# Mutating a nanobody against ubiquitinyl hydrolase 1

The target is ubiquitinyl hydrolase 1 from Eptatretus burgeri: MLQEITLYPDKHGCVHDLLEECKKTVTLSENGSGKLRLLEIVSYKIIGIRQEDELLECLNSATSRTYRIEEVPLDQVEMDKDQEMLVPVAHFHKEVFGTFGIPFLLRMCQDEPFREVARRIQMMFNVPDKEFEKFKFTIVMMGRPQYIKEDEYIVDLKDFEPQPGGMVQTRPWLGLDHFNKAPKRSRYPYLEKAIKIHN

The starting nanobody, numbered sequentially along its chain: QVQLQESGGGLVQAGGSLRLSCAGSGRMSDIKIMAWFRQAPGKEREFVSSINLKSGKIVYRDSVKGRFTIARDNAANAVYLQMNSLKPEDTAVYYCAAREDRGTLDYWGQGTQVTVSS

Here is the predicted structure of the unmutated complex.
């Protein structure tokens, strides 16, 4: 469940200062990582993790931007850059530009069978088998979805890297194609805990 | 072009062992991963094990870890699956698969039946 809190950090501080202030006002998981990260979100998709040394006054203040603070999952704290990648995940139904819900970051491992990736997603959000079997998975690049053959795909992290040789900063994302079953005013039935900061 | 041929399946009693072979022919130098999948009647095909021919990384399905061992024989362009401590739930058609380093083509063998009786 997404929780909303209001913080009044010194705008001349850095992201690290904001995260440390947040730790004072929220209760972290008892056996969790104890580490927080700041996500930048546009159109229900994570577009980046803000660096801790970035100045708060330099963050994009456009109304189209949402910032979320979250506790870093234990399996994402120390990752092998050669064999693992954090892949942004977003929800949509049939049309990739109609994203909804709460986006998240998922650890994916090179050569991992994709069925194991899907199982982790199902477990993270406690989705019942009958509902989860209706989910479809895509690799979305430049607005174009490529549906994954879930029982046969073996993860290749190159499928989630930006195209080489260009100045393009767009990264592929993993799309969860499923019906949005949340109540009309609730779009966050799958998340156990998230921290959101206005501005 | 790559062709894959499985062999070594058969009937075995629970607790027994089998060794499956997958012989590859054709442009095997383009292959990045060789893998074993299995499909039991009425169930979806499922991953069993893989070996990355470039890095040597091996992956196992949790339910077979410690019982199955994948290995390769570069001289024979072959991959083996040693299956020990077999259980009735391991009964399936076992498929060999291969994926190229670049490109999207996946190659599949025709499968070999493994039946584990109690």
């Amino acid at each position: 469940m997404l929780q909303e809190i209001t913080l009044y950090p010194d705008k001349h501080g850095c992201v690290h200062d904001l995260l440390e202030e947040c730790k004072k006002t929220v209760t972290l998981s008892e056996n969790g990582s104890g580490k927080l990260r700041l996500l930048e979100i546009v159109s229900y998709k994570i577009i980046g993790i803000r660096q801790e040394d970035e100045l708060l006054e330099c963050l994009n203040s456009a109304t189209s931007r949402t910032y979320r603070i979250e506790e870093v999952p234990l399996d994402q704290v120390e990752m092998d850059k050669d064999q693992e990648m954090l892949v942004p995940v977003a929800h949509f139904h049939k049309e990739v530009f109609g994203t909804f819900g709460i986006p998240f970051l998922l650890r994916m491992c090179q050569d991992e069978p994709f069925r194991e990736v899907a199982r982790r997603i199902q477990m993270m959000f406690n989705v019942p088998d009958k509902e989860f079997e209706k989910f479809k998975f895509t690799i979305v690049m430049m607005g174009r979805p490529q549906y994954i053959k879930e029982d046969e795909y073996i993860v290749d992290l190159k499928d989630f890297e930006p195209q080489p040789g260009g100045m393009v900063q767009t990264r592929p994302w993993l799309g969860l194609d499923h019906f949005n079953k949340a109540p009309k005013r609730s779009r966050y039935p799958y998340l156990e805990k998230a921290i959101k900061i206005h501005n | 072009q790559v062709q894959l041929q499985e062999s070594g399946g058969g009937l075995v009693q629970a607790g027994g062992s089998l060794r499956l072979s997958c012989a590859g022919s054709g442009r095997m130098s383009d292959i990045k991963i060789m893998a074993w999948f299995r499909q039991a009647p009425g169930k979806e095909r499922e991953f069993v094990s893989s070996i990355n021919l470039k890095s040597g990384k091996i992956v196992y399905r949790d339910s077979v870890k410690g019982r199955f061992t994948i290995a390769r024989d570069n001289a024979a362009n072959a991959v083996y699956l040693q299956m020990n401590s077999l259980k009735p739930e391991d009964t399936a058609v076992y498929y060999c698969a291969a994926r190229e380093d670049r490109g999207t083509l996946d190659y599949w063998g025709q499968g070999t039946q493994v039946t584990v009786s109690s």

All structures and outcomes here are computed, and none is measured experimentally.

## CDR1 and the charged contacts

The first candidate changes A to L at position 35, where alanine grazes the target's I154. Predicted binding drops sharply, and no reliable pose emerges. Leucine may need more room than this site offers. The starting design remains the incumbent, the design on which mutations are tried until one improves it.

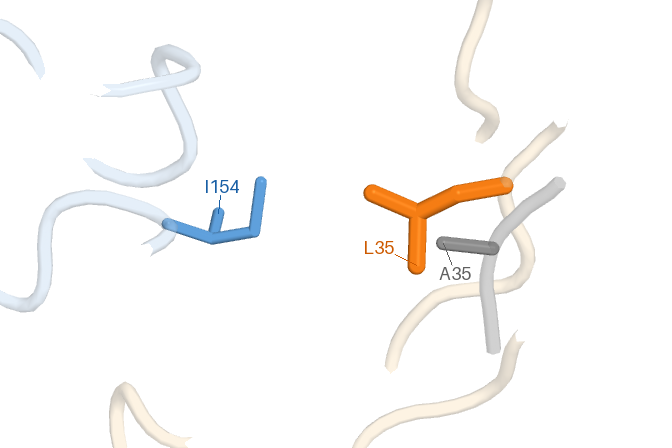
A to L at position 35 beside target I154, with the old side chain gray, the new one orange and the target blue. Only one of the repeated predictions is pictured each time, with dashes for its possible hydrogen bonds; the text goes by what most predictions agree on, which may be fewer bonds.

Next come K to N at position 32, D to N at position 101 and T to F at position 104. K32 and D101 form salt bridges with target D156 and K158 respectively, while T104 has no steady partner. This variant roughly keeps its predicted affinity and is not adopted. Both bridges vanish, but F104 lies against target Q146, I148 and Y153, so gains and losses may cancel.

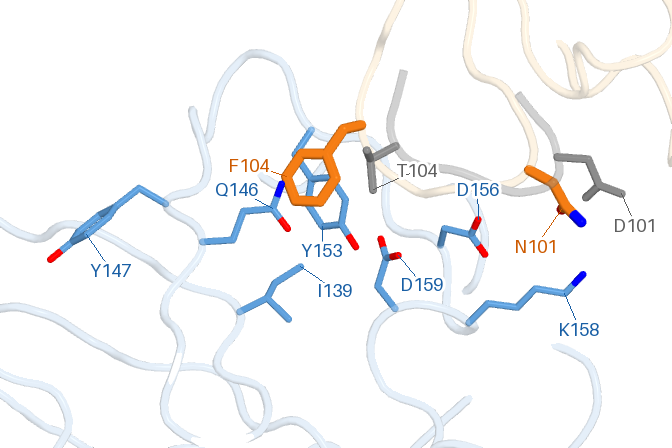
T to F at position 104 and D to N at position 101 near target Y153 and K158, with the old binder overlaid on the new pose.

## Hydrogen bonds from CDR2 and CDR3

K to R at position 57 replaces a lysine hydrogen-bonded to the target's Q83 and Q110 backbone. Carrying it, the nanobody is predicted to bind more weakly than the incumbent. Arginine keeps both bonds and adds contact with target D111, so the contacts leave the loss unexplained.

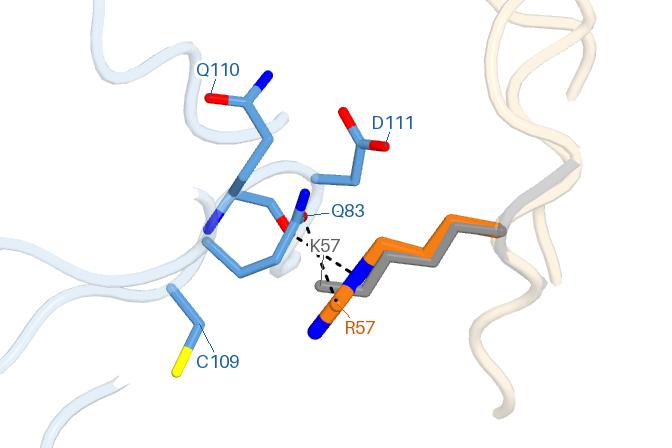
K to R at position 57 beside target Q83, Q110 and D111.

R to L at position 99 replaces an arginine hydrogen-bonded to the backbone of target I154. Under this mutation, modelled binding is worse. Leucine only brushes that residue, and D101 loses its salt bridge, although R102 gains one with target D159. The missing hydrogen bond is a likely cause.

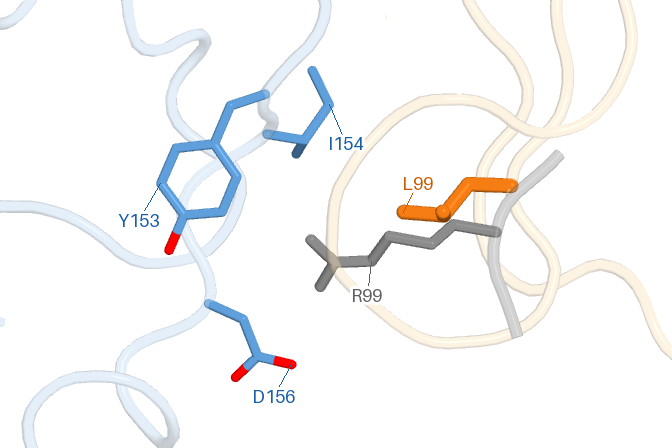
R to L at position 99 near target Y153, I154 and D156.

Another candidate combines A to S at position 35, N to R at position 52 and R to W at position 99. A35 and R99 meet target I154, and N52 hydrogen-bonds to target D111. Grafting these onto the incumbent greatly loosens its predicted grip. No dependable pose remains, perhaps because of the added bulk, but no single mutation can be blamed.

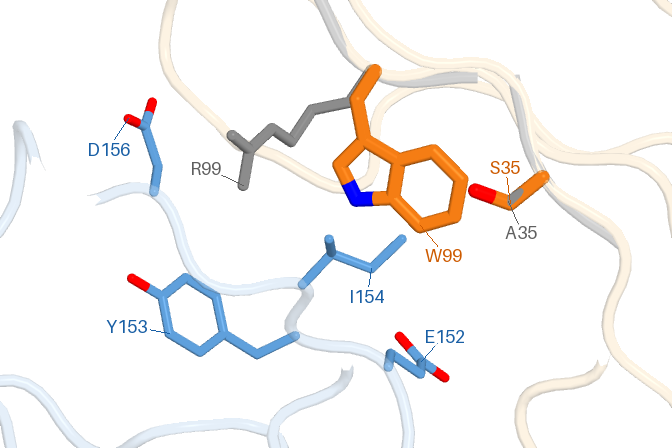
R to W at position 99 and A to S at position 35 near target I154, overlaid on the earlier pose.

## Packing around target Y153 and I154

The next mutations are I to L at position 33, L to F at position 53 and T to F at position 104. Of the old residues, only I33 has a steady contact, with target I154. The computed consequence for complex formation is a gain, and all three enter the incumbent. L33 keeps that contact, F53 finds no partner, and F104 rests on target Q146, I148 and Y153. Binder L105 now meets target E152 and I154, while binder K32 loses its salt bridge. Aromatic packing plausibly helps, though no candidate isolates it.

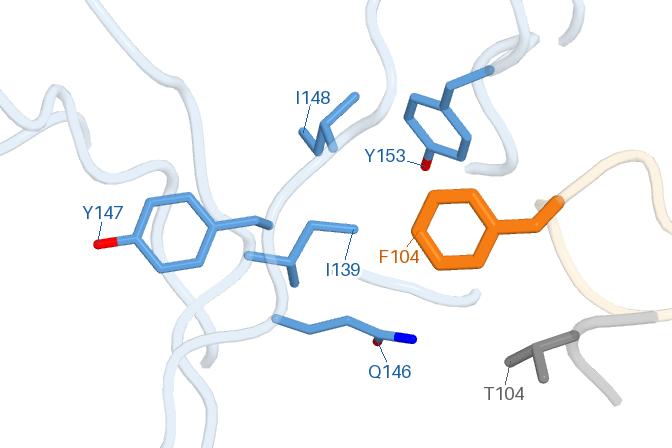
T to F at position 104 among target Q146, I148 and Y153, with the old binder overlaid on the new pose.

G to I at position 103 adds a side chain where glycine skims target Y153, I154, D156 and D159. Predicted binding falls steeply. Isoleucine reaches target I139, Q146 and Y153, but binder L105 leaves target E152. The loop probably needs glycine's small size to lie close.

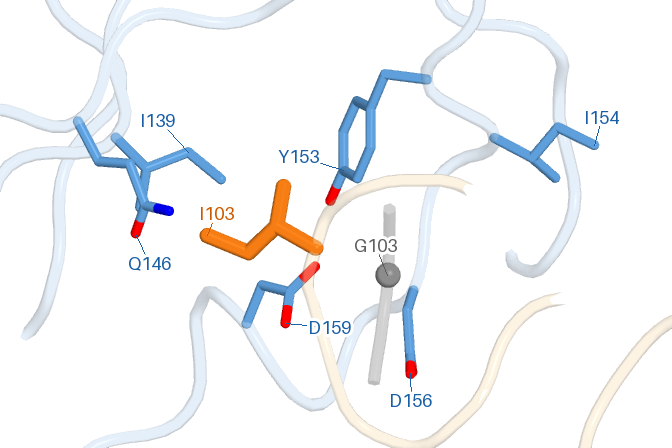
G to I at position 103 near target I139, Q146 and Y153.

L to A at position 33, A to G at position 35 and L to R at position 105 alter three neighbours of target I154, the last also touching target E152. The variant loses much of its predicted affinity and has no trustworthy pose. Stripping hydrophobic cover from the target's isoleucine is a plausible reason.

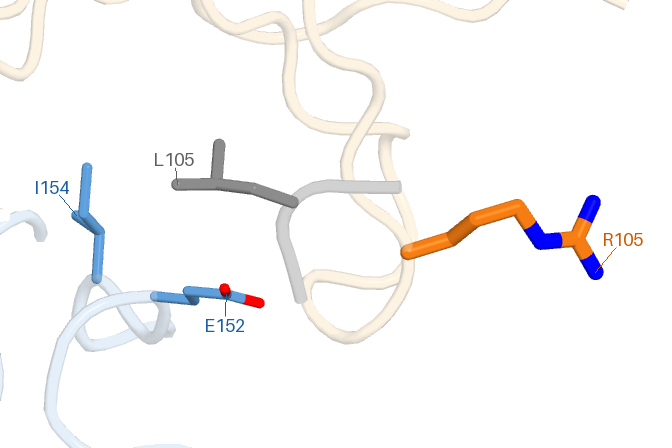
L to R at position 105 beside target E152 and I154, overlaid on the earlier pose.

## The loops facing target D156 and D159

R to F at position 102 replaces an arginine in light contact with target D156 and D159. With it, the nanobody is expected to be a weaker binder than the incumbent. Phenylalanine merely grazes the first of these aspartates, and a positive charge probably suits their acidic patch better.

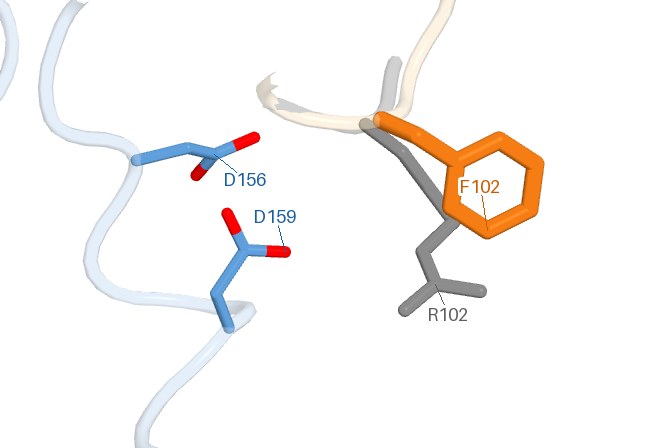
R to F at position 102 near target D156 and D159.

L to A at position 33, D to S at position 101 and R to V at position 102 change residues that meet target I154, K158 and the two aspartates, respectively. Under these mutations, computed binding is far worse, with no credible pose. Lost packing and altered charges may both contribute.

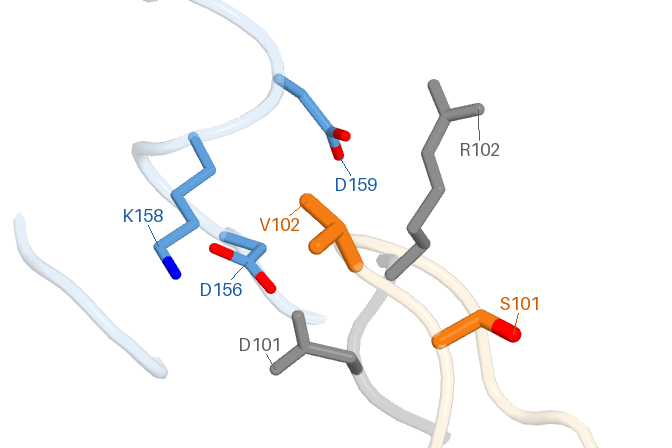
R to V at position 102 and D to S at position 101 near target D156, K158 and D159.

D to N at position 101 now comes alone, replacing the salt-bridge partner of target K158. It improves the predicted grip and joins the incumbent. Asparagine only brushes target D156, but the backbone of binder G103 gains hydrogen bonds to the target's I154 backbone and to its D159. Removing a negative charge near an acidic surface may let the loop settle, outweighing the lost bridge.

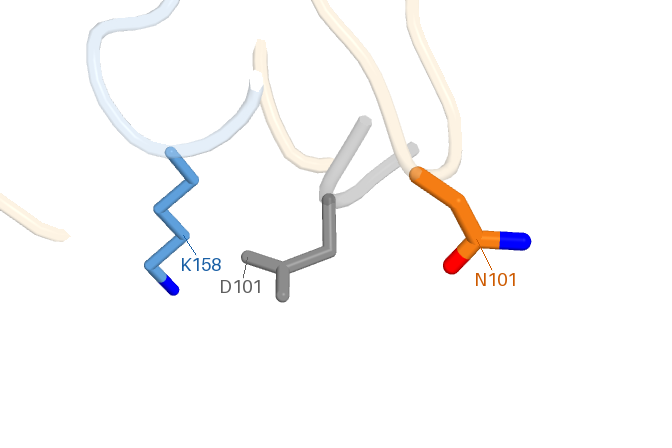
D to N at position 101 beside target K158.

Next are K to S at position 57, R to K at position 102 and G to A at position 103. K57 bonds to target Q83 and Q110, R102 leans on target D159, and G103 makes the backbone bonds just described. The modelled consequence is a large loss. All those bonds disappear, and K102 has no steady partner. Even a methyl group may crowd position 103, though its effect is not separated here.

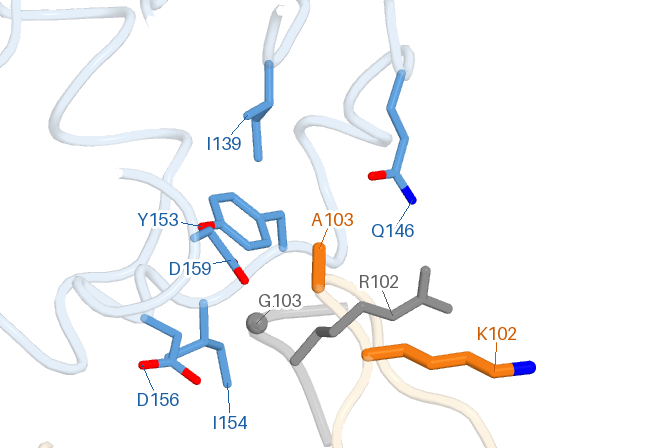
G to A at position 103 and R to K at position 102 near target Y153, I154 and D159.

K to N at position 32 replaces a lysine that no longer has a steady target contact. Predicted binding goes up, and the mutation is carried forward. Asparagine lightly touches target D156, and binder R99 adds a hydrogen bond to the backbone of target V155, so the benefit may be indirect.

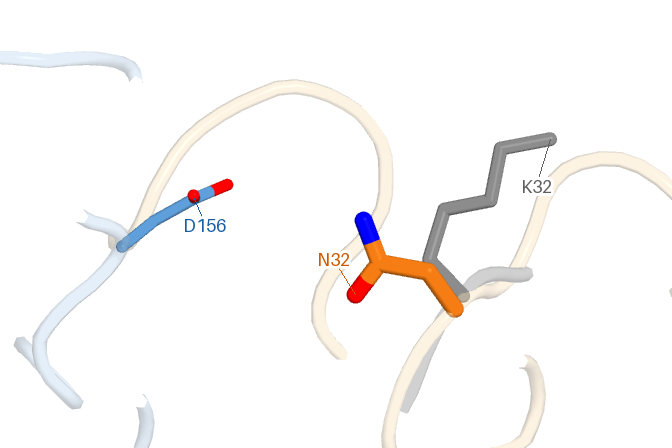
K to N at position 32 beside target D156.

## Along the target's E152 to V155 loop

This candidate has R to S at position 99, G to R at position 103 and L to I at position 105. All three old residues hydrogen-bond to this target loop's backbone, and R99 also forms a salt bridge with target D111. The variant's predicted affinity plunges, leaving no reliable pose. Several anchors are probably disturbed at once.

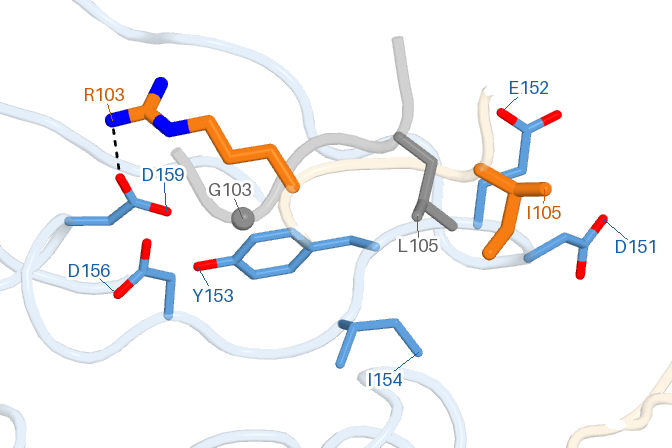
G to R at position 103 and L to I at position 105 near target E152, I154 and D159.

R to Y at position 99 replaces the arginine linking target D111, I154 and V155. Carrying tyrosine, the nanobody is predicted to be weaker than the incumbent. Y99 rests on target I154 and bonds to the backbone of target E152, while binder L105 loses its own bond there. Like leucine, tyrosine seems unable to replace arginine's charge and multiple hydrogen-bond donors.

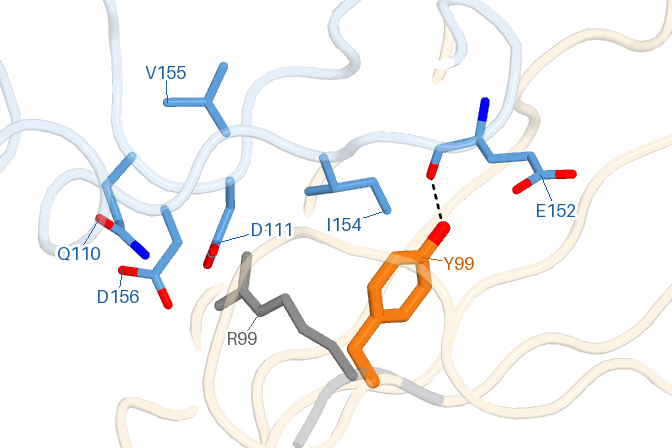
R to Y at position 99 near target D111, E152 and I154.

G to F at position 103 replaces the glycine bonded to target I154 and D159. Under this mutation, modelled binding is much worse. The ring meets target I139, Q146 and D159, but both hydrogen bonds go. Extra packing apparently cannot make up for a close backbone fit.

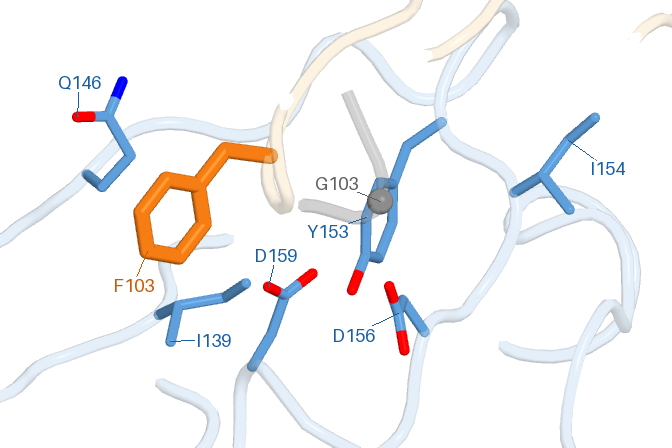
G to F at position 103 near target I139, Q146 and D159.

A to V at position 35 enlarges the alanine that skims target I154. Grafting it onto the incumbent loosens the predicted grip. Valine still only grazes that residue, while binder F37 and R45 lose their contacts with target D151. The extra bulk may nudge the framework out of place.

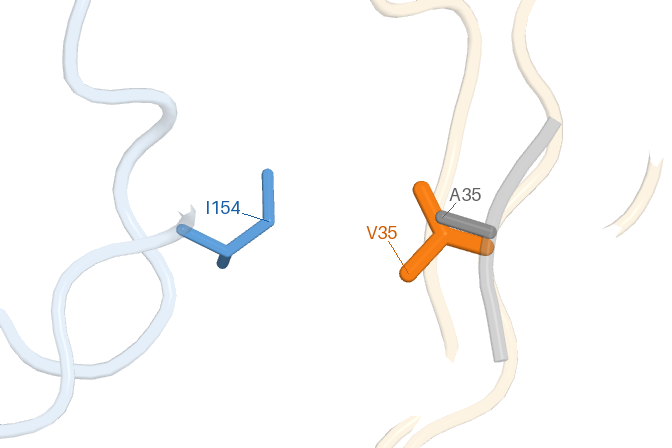
A to V at position 35 beside target I154.

## The whole interface

The best design is the last incumbent, predicted to bind far better than the start. It carries K to N at position 32, I to L at position 33, L to F at position 53, D to N at position 101 and T to F at position 104.

Its sequence is: QVQLQESGGGLVQAGGSLRLSCAGSGRMSDINLMAWFRQAPGKEREFVSSINFKSGKIVYRDSVKGRFTIARDNAANAVYLQMNSLKPEDTAVYYCAARENRGFLDYWGQGTQVTVSS

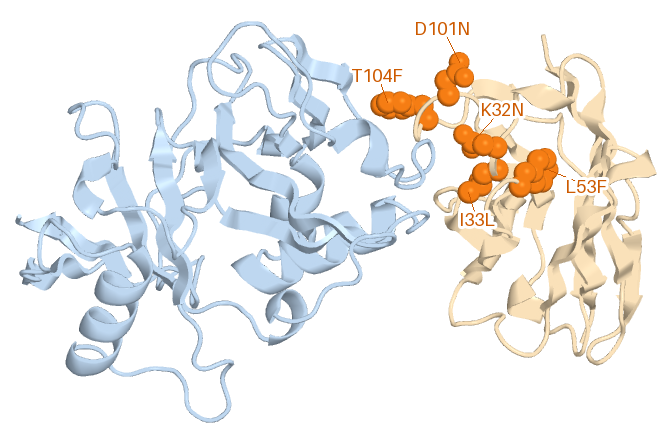
The final complex, with the target pale blue, the binder pale orange and the mutated side chains as orange spheres.

The predictions favor hydrophobic cover for target I154 from binder L33, F37, F47 and L105, with an aromatic residue at position 104 against target I139, Q146, I148 and Y153. They favor arginine at 99 and glycine at 103 for hydrogen bonds to the target's backbone. Near target D156 and D159, they prefer neutral asparagines at 32 and 101 and arginine at 102. In CDR2, N52 and K57 supply hydrogen bonds, and even arginine is a poorer choice at 57. They disfavor anything larger than alanine at 35, any side chain at 103, and hydrophobic or aromatic replacements for the arginines at 99 and 102.